Biochemist: What surface does the binder cover? It is a nanobody against ferrous iron transport protein A from Planctomycetia, and its numbering here is sequential along the chain.

Target: MKTQKEKPMVLTNAKKGNVYRIANIDVNESLLGKLASLGLIPGAEVEILQGSVHGASLVLCKGAQFALGRGLANQIQLDD

Starting binder: EVQLVESGGGLVQAGDSLRLSCTASGRTLSNALVAWFRQAPGKEREFVSVIVWGSGITDYADSVRGRFSISADSAKNTVYLQMNSLKPEDTAVYYCAVLLEGDYAVGSLSEFYDHWGQGTQVTVSS

Backbone model:
Amino acid sequence: MKTQKEKPMVLTNAKKGNVYRIANIDVNESLLGKLASLGLIPGAEVEILQGSVHGASLVLCKGAQFALGRGLANQIQLDD
Amino acid sequence: EVQLVESGGGLVQAGDSLRLSCTASGRTLSNALVAWFRQAPGKEREFVSVIVWGSGITDYADSVRGRFSISADSAKNTVYLQMNSLKPEDTAVYYCAVLLEGDYAVGSLSEFYDHWGQGTQVTVSS
């Protein structure tokens, strides 16, 4: 039985207060390295504390909060 | 180009409050990240707080959460850092920084900010 999701969820579309697992991050290698140093990697769990379709997102990952720019947040794909 | 002018630093006693201001001149800030960083003697520069212009999303370092508050006045193109319940370990030079195009940034990482103020000294005596 399949969960009925229309498309992969990106961080900017995630529901506030929910915890998601990062499925993929589609950014260049340099930025990937910076994100990895913060624990923002595929397989990590992230909670959406605040977000906006047109603005930045505030997330909680591994006990630390991060304000992520809109473009970056749009490139972070989530699982549930 | 954008210029940042910080003010409000000084010498205070533990437990006191202080308000820092950072006024930007130049370009619009419609997609900007504006942050405060600080550097104590002998330590690395560290993140204090960030506000996302327009959306009003804020973030704080754990060491100041609950004591410091960042806010913006768009009419004055100014960001404030209200610092309450100051402790001697808050002693540092406080820097304002801005990133005008913040789409692919993490607000707590100093390497994303390309415009910096000169810094203002905050000294908290016991």

Structural biologist: It covers a greasy patch including the target's helical L31, L38 and L72, and the neighboring strand from Q65 to L68. The binder's CDR3 runs along that strand, while CDR2 lies against target Q50, A56 and L58. All structures and outcomes here are computed, not measured.

Biochemist: Does S108->V with F112->I weaken or strengthen association?

Structural biologist: It is predicted to weaken it greatly. In CDR3, S108 grazes target F66 and F112 rests on target L31. Losing the broad ring or crowding position 108 could be responsible, but the mutant has no reliable placement to inspect.

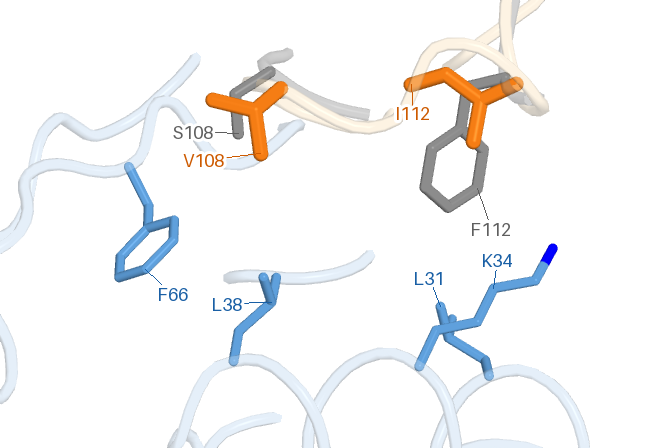
S108->V and F112->I, overlaid on the earlier pose near target L31 and F66, with old side chains gray, new ones orange and target residues blue. In every panel, a dashed line is a polar contact in that particular model; the description keeps to bonds found in a majority of the models.

Biochemist: Say we engineer V52->T and I57->Y into CDR2. Gain, loss, or no real change?

Structural biologist: A large predicted loss. Both original residues touch target A56, and I57 also meets Q50 and S57. Added polarity and bulk may suit this spot poorly, though the new contacts are uncertain.

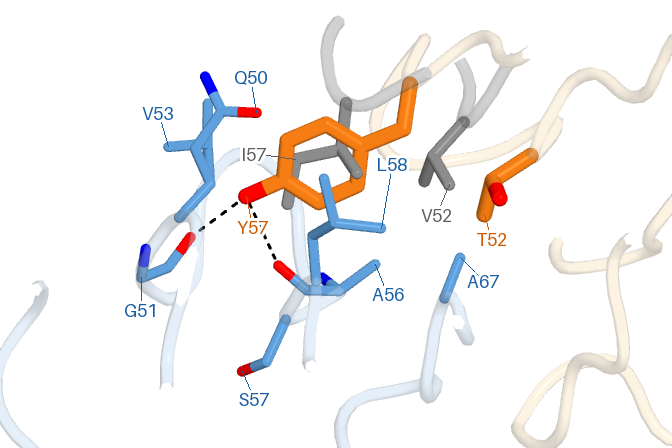
V52->T and I57->Y beside target Q50, A56 and S57.

Biochemist: Do D103->Q and V106->W make the binder stickier?

Structural biologist: No, far less sticky in the prediction, with no convincing pose. Binder D103 forms a salt bridge with target R70, and V106 nestles among target L38, F66 and L68. Glutamine drops the charge, and tryptophan may be too large.

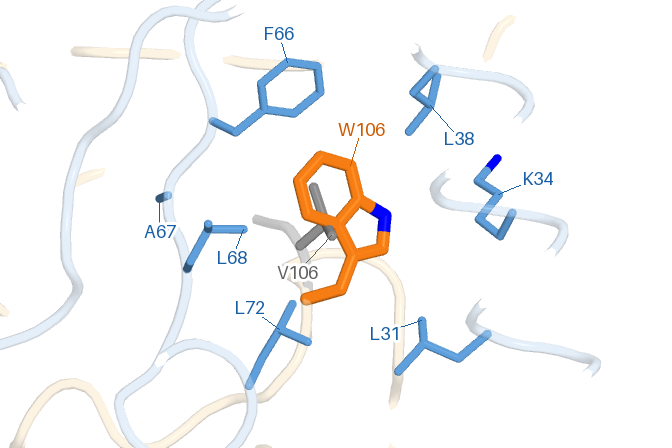
V106->W among target L38, F66 and L68.

Biochemist: Do S108->K and L109->F do anything to binding?

Structural biologist: Yes, they are expected to weaken it. Binder L109 leans on target L38, where a rigid ring may fit less well, and lysine adds a long, charged chain near target F66. Neither can be placed with confidence.

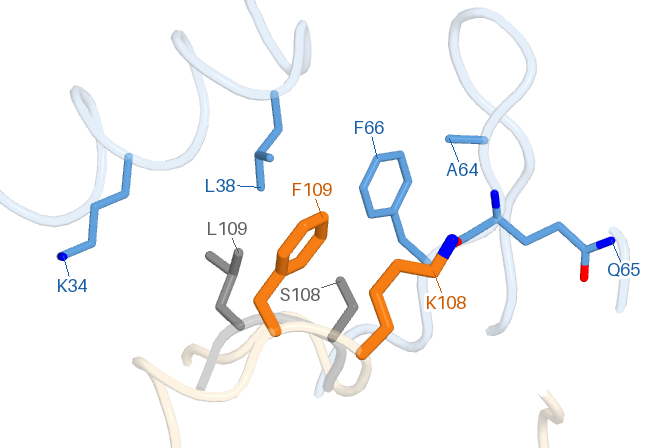
S108->K and L109->F near target L38 and F66.

Biochemist: Do V50->W and V106->I disrupt association?

Structural biologist: Yes, in the model. V50, in CDR2, only brushes target A67, while V106 already sits against three hydrophobic residues. Both edits add volume, so crowding is plausible, but the pose is unresolved.

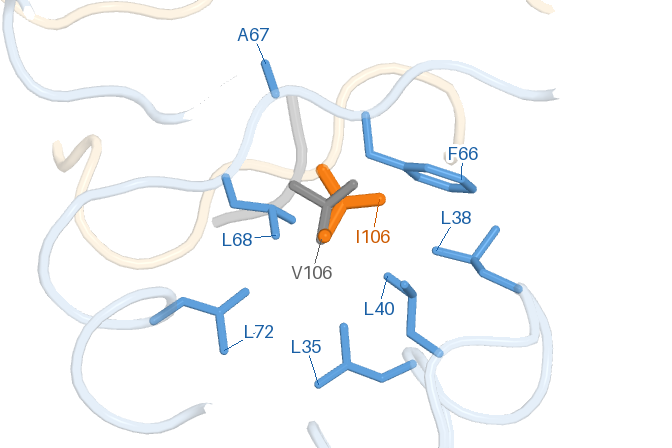
V106->I facing target L38, F66 and L68.

Biochemist: Does D59->H with S108->G weaken or strengthen association?

Structural biologist: The prediction is much weaker association, without a dependable pose. D59, in CDR2, lies against target L58 and Q65. Histidine changes its shape and charge, while glycine at 108 may loosen CDR3.

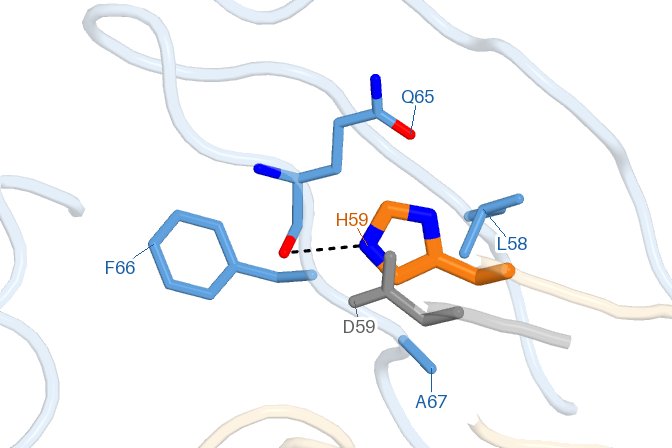
D59->H beside target L58 and Q65.

Biochemist: Say we introduce A105->H and V106->I. Gain or loss?

Structural biologist: A large computed loss. Binder A105 makes a backbone hydrogen bond with target G69, a close approach that bulkier side chains might obstruct. The new arrangement is unclear. V106->I has now appeared in two losing mutants, but never alone.

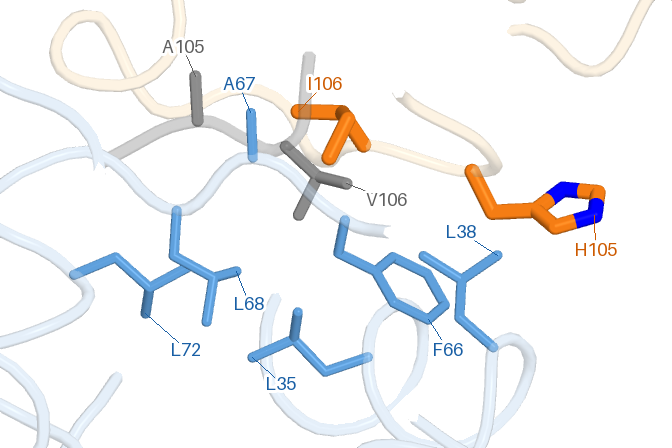
A105->H and V106->I near target F66, A67 and L68.

Biochemist: Do L33->F and E111->D make it stickier?

Structural biologist: Yes, predicted to be far stickier. L33, in CDR1, has no consistent target contact, whereas phenylalanine reaches target A67 and G69. In CDR3, E111 only skims target K34, but the shorter aspartate forms a salt bridge with it. Target Q65 trades its hydrogen bond from binder R65 to D59, and F112 leaves target L31. The new ring contact and charge pair could both help. This becomes the working design.

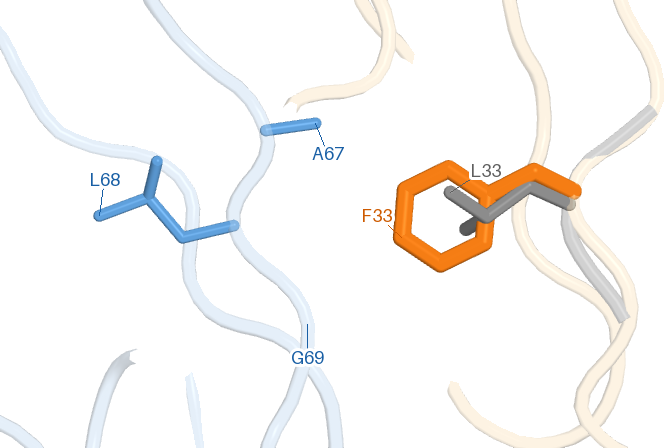
L33->F beside target A67, L68 and G69.

Biochemist: On that background, do T58->A and D59->W do anything?

Structural biologist: Yes, they sharply weaken predicted binding. Binder position 58 stays peripheral, brushing target Q50 instead of L58. W59 spreads across target A56, L58 and A67 but gives up the hydrogen bond to Q65. Binder F33 loses A67 and G69, and V52 loses A56, although I57 and F112 pick up contacts. The big ring seems to displace its neighbors.

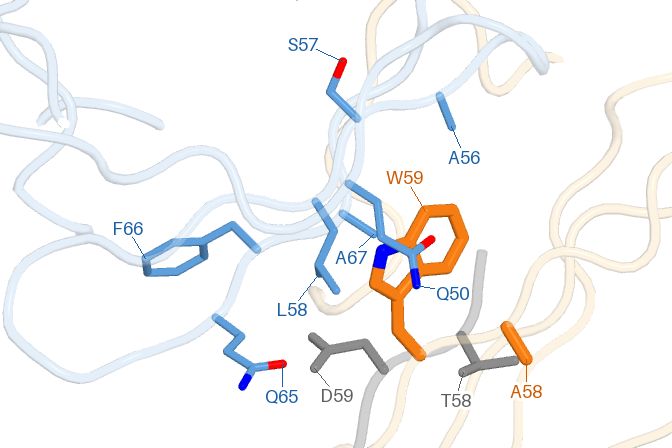
T58->A and D59->W near target Q50, A56, L58 and Q65.

Biochemist: Do D103->F and S108->A disrupt association?

Structural biologist: Yes, severely, and no clear pose emerges from the prediction. Binder D103 pairs its backbone with target G71 and L72 and makes a further hydrogen bond to the G71 backbone. Aspartate suits the exposed amides at the start of a helix, which a phenyl ring cannot satisfy. S108->A may contribute too.

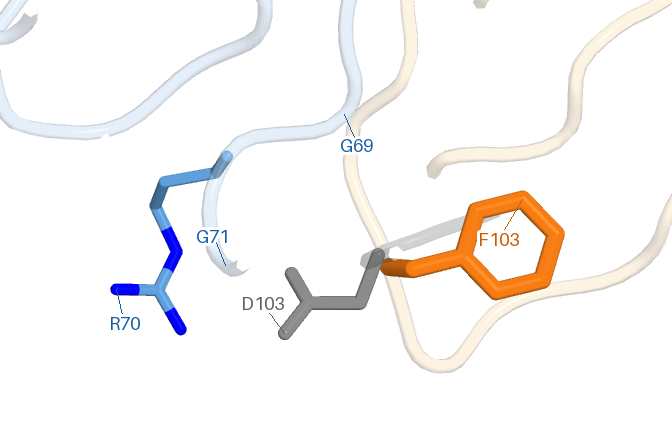
D103->F, overlaid on the earlier pose by target G69, R70 and G71.

Biochemist: Does I57->L with D103->F weaken or strengthen association?

Structural biologist: It weakens it greatly in the model, leaving the placement uncertain. Binder I57 covers target Q50, A56, S57 and L58, and leucine keeps its greasy character. I suspect the lost aspartate more, though neither edit is isolated.

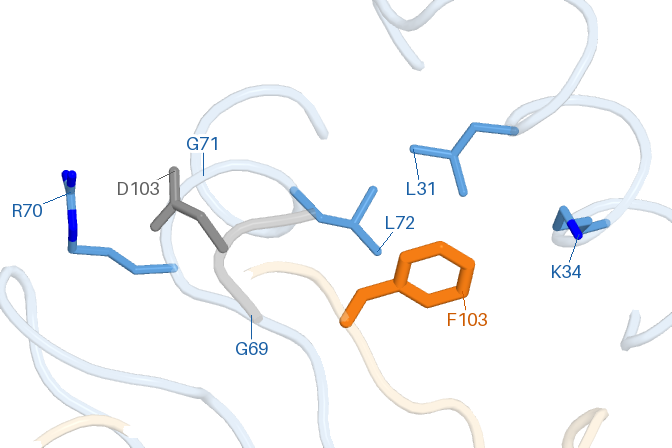
D103->F, overlaid on the earlier pose near target R70, G71 and L72.

Biochemist: Say we put G102->L and L109->F into CDR3. Gain or loss?

Structural biologist: A large predicted loss, with no trustworthy new contacts. Binder G102 just reaches target G69, and leucine could crowd that approach or restrict the loop. The ring at 109 may also fit target L38 poorly.

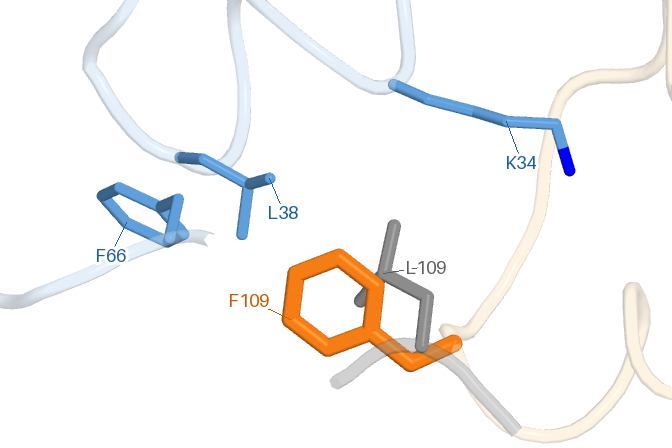
L109->F, overlaid on the earlier pose near target K34, L38 and F66.

Biochemist: Do E101->D and G102->S make it stickier?

Structural biologist: Yes, stickier by the prediction. Neither acid at binder 101 keeps a target contact, and S102 only grazes target G69 and R70. Elsewhere, binder F33 exchanges G69 for A56, I57 leaves A56, F112 regains L31, and R65 takes back the Q65 hydrogen bond from D59. Direct contacts don't explain the gain, so perhaps the loop settles better. Both edits join the working design.

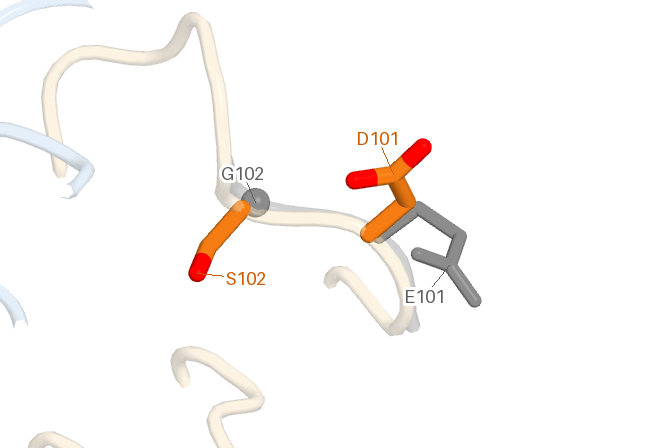
E101->D and G102->S, with no target residue close enough to be drawn.

Biochemist: Do I57->L and D111->F do anything to that design?

Structural biologist: Yes, they weaken computed binding. Binder L57 keeps target Q50 and L58 and adds S57. F111 lies against target K34 but cannot form the salt bridge, and F112 loses its K34 contact. The Q65 hydrogen bond returns to D59. The missing charge pair is the likelier cost.

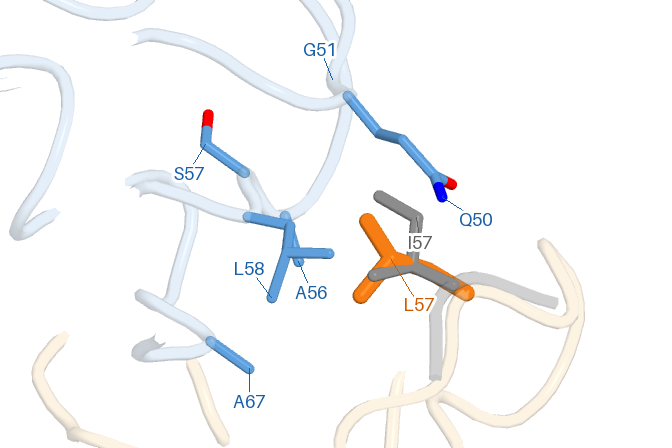
I57->L beside target Q50, S57 and L58.

Biochemist: Do Y104->I and F112->L disrupt association?

Structural biologist: Yes, heavily, according to the model, which cannot settle on a pose. Binder Y104 spans target V27, L31, G71 and L72, while F112 covers L31 and K34. Smaller aliphatic side chains probably cover this helical surface less well.

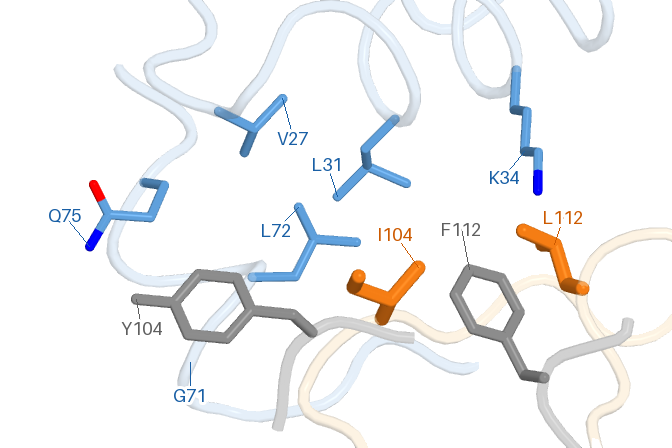
Y104->I and F112->L near target V27, L31, K34 and L72.

Biochemist: Does V50->F with S102->L weaken or strengthen association?

Structural biologist: It is expected to weaken it greatly. Binder V50 makes only glancing contact with target A67, as S102 does with G69 and R70. Light contact need not mean spare room, though there is no firm pose to confirm crowding.

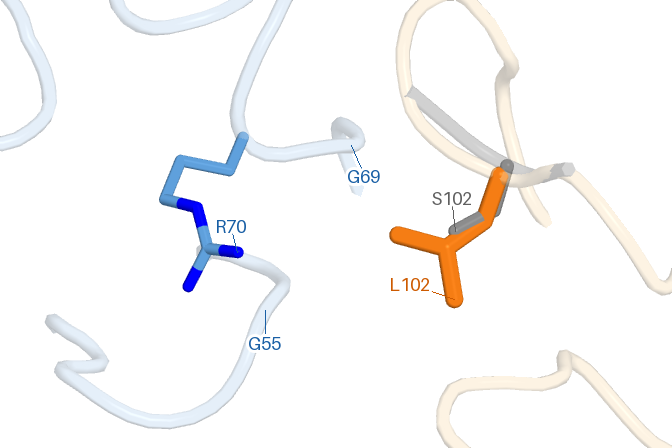
S102->L near target G55, G69 and R70.

Biochemist: Say we engineer in V50->M and D103->L. Gain or loss?

Structural biologist: A large modelled loss, and the binder shifts. M50 now presses on target A67, but L103 loses the R70 salt bridge and the hydrogen bonds to G71 and L72, pairing its backbone with G69 instead. Binder A105 bonds to A67 and Y104 reaches L35, while D59 and R65 let go of Q65. CDR3 appears to slip out of register without its aspartate.

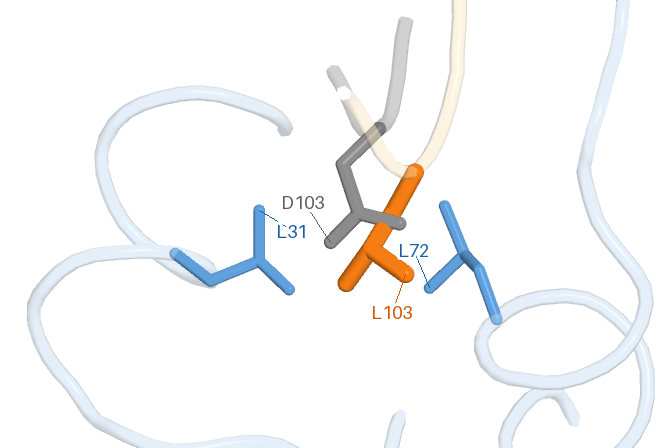
D103->L near target L31 and L72, with the old binder overlaid on the new pose.

Biochemist: Do D103->L and Y104->F make it stickier?

Structural biologist: No, predicted to be much less sticky, with no credible placement. Position 104 keeps a ring for target L31 and L72, losing only its hydroxyl, while 103 again loses the charge that pairs with R70. That points toward D103->L without proving it.

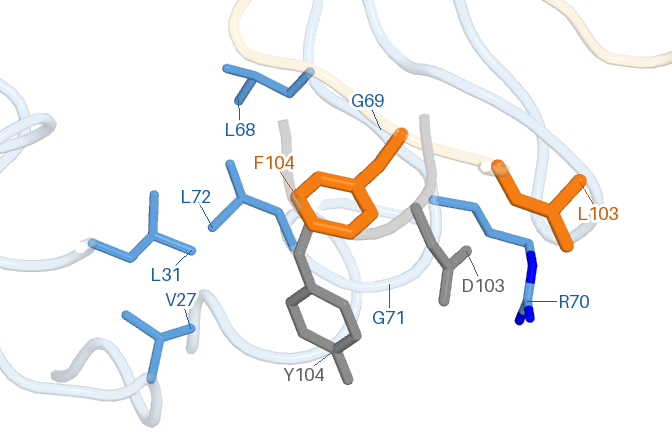
D103->L and Y104->F, overlaid on the earlier pose by target L31, R70, G71 and L72.

Biochemist: Do I57->Y and Y104->L do anything?

Structural biologist: Yes, they greatly weaken predicted binding. Tyrosine may be too bulky where binder I57 meets target Q50 and L58, and leucine may be too small to replace Y104 over the helices. The pose is too uncertain to say which matters.

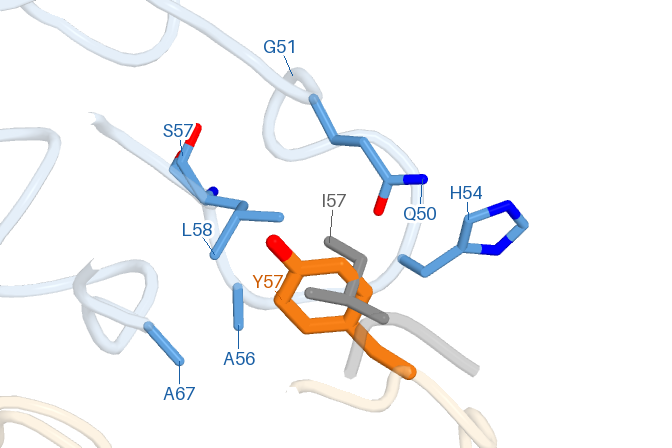
I57->Y near target Q50, A56 and L58.

Biochemist: Which design comes out best overall?

Structural biologist: The working design carrying L33->F, E101->D, G102->S and E111->D. Its modelled interface is confident, and it is predicted to bind far better than the start.

Final binder: EVQLVESGGGLVQAGDSLRLSCTASGRTLSNAFVAWFRQAPGKEREFVSVIVWGSGITDYADSVRGRFSISADSAKNTVYLQMNSLKPEDTAVYYCAVLLDSDYAVGSLSDFYDHWGQGTQVTVSS

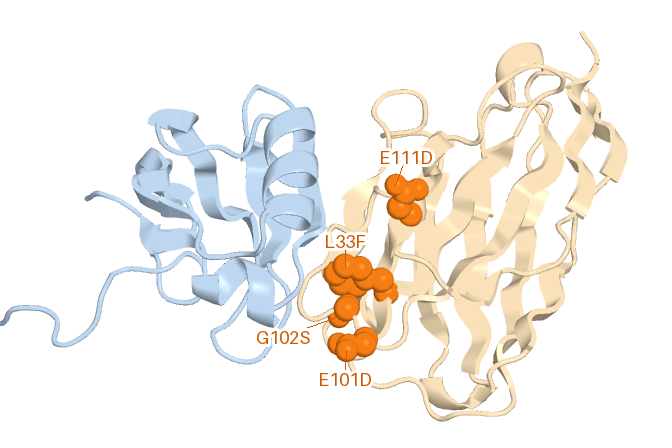
The final complex, with the target pale blue, the binder pale orange and side chains that differ from the start as orange spheres.

Biochemist: So what does this target want from a binder?

Structural biologist: The predictions favor a CDR3 whose backbone pairs with the target: binder D103 with G71 and L72, A105 with G69, and G107 with A67. They favor aspartates at 103 and 111, facing target R70 and K34, and aromatic Y104 and F112 over target L31. Modest aliphatic side chains, V106 and L109, suit the patch around target L38.

Outside CDR3, they favor a ring at binder 33 and compact V52 by target A56, I57 against Q50 and L58, and polar D59 and framework R65 by target Q65.

They argue against removing either of those CDR3 acids, shrinking the rings at 104 and 112, or adding much bulk at 50, 57, 59, 102, 105, 106 or 109. Every mutant pairs two edits, so these preferences for individual positions remain inferences.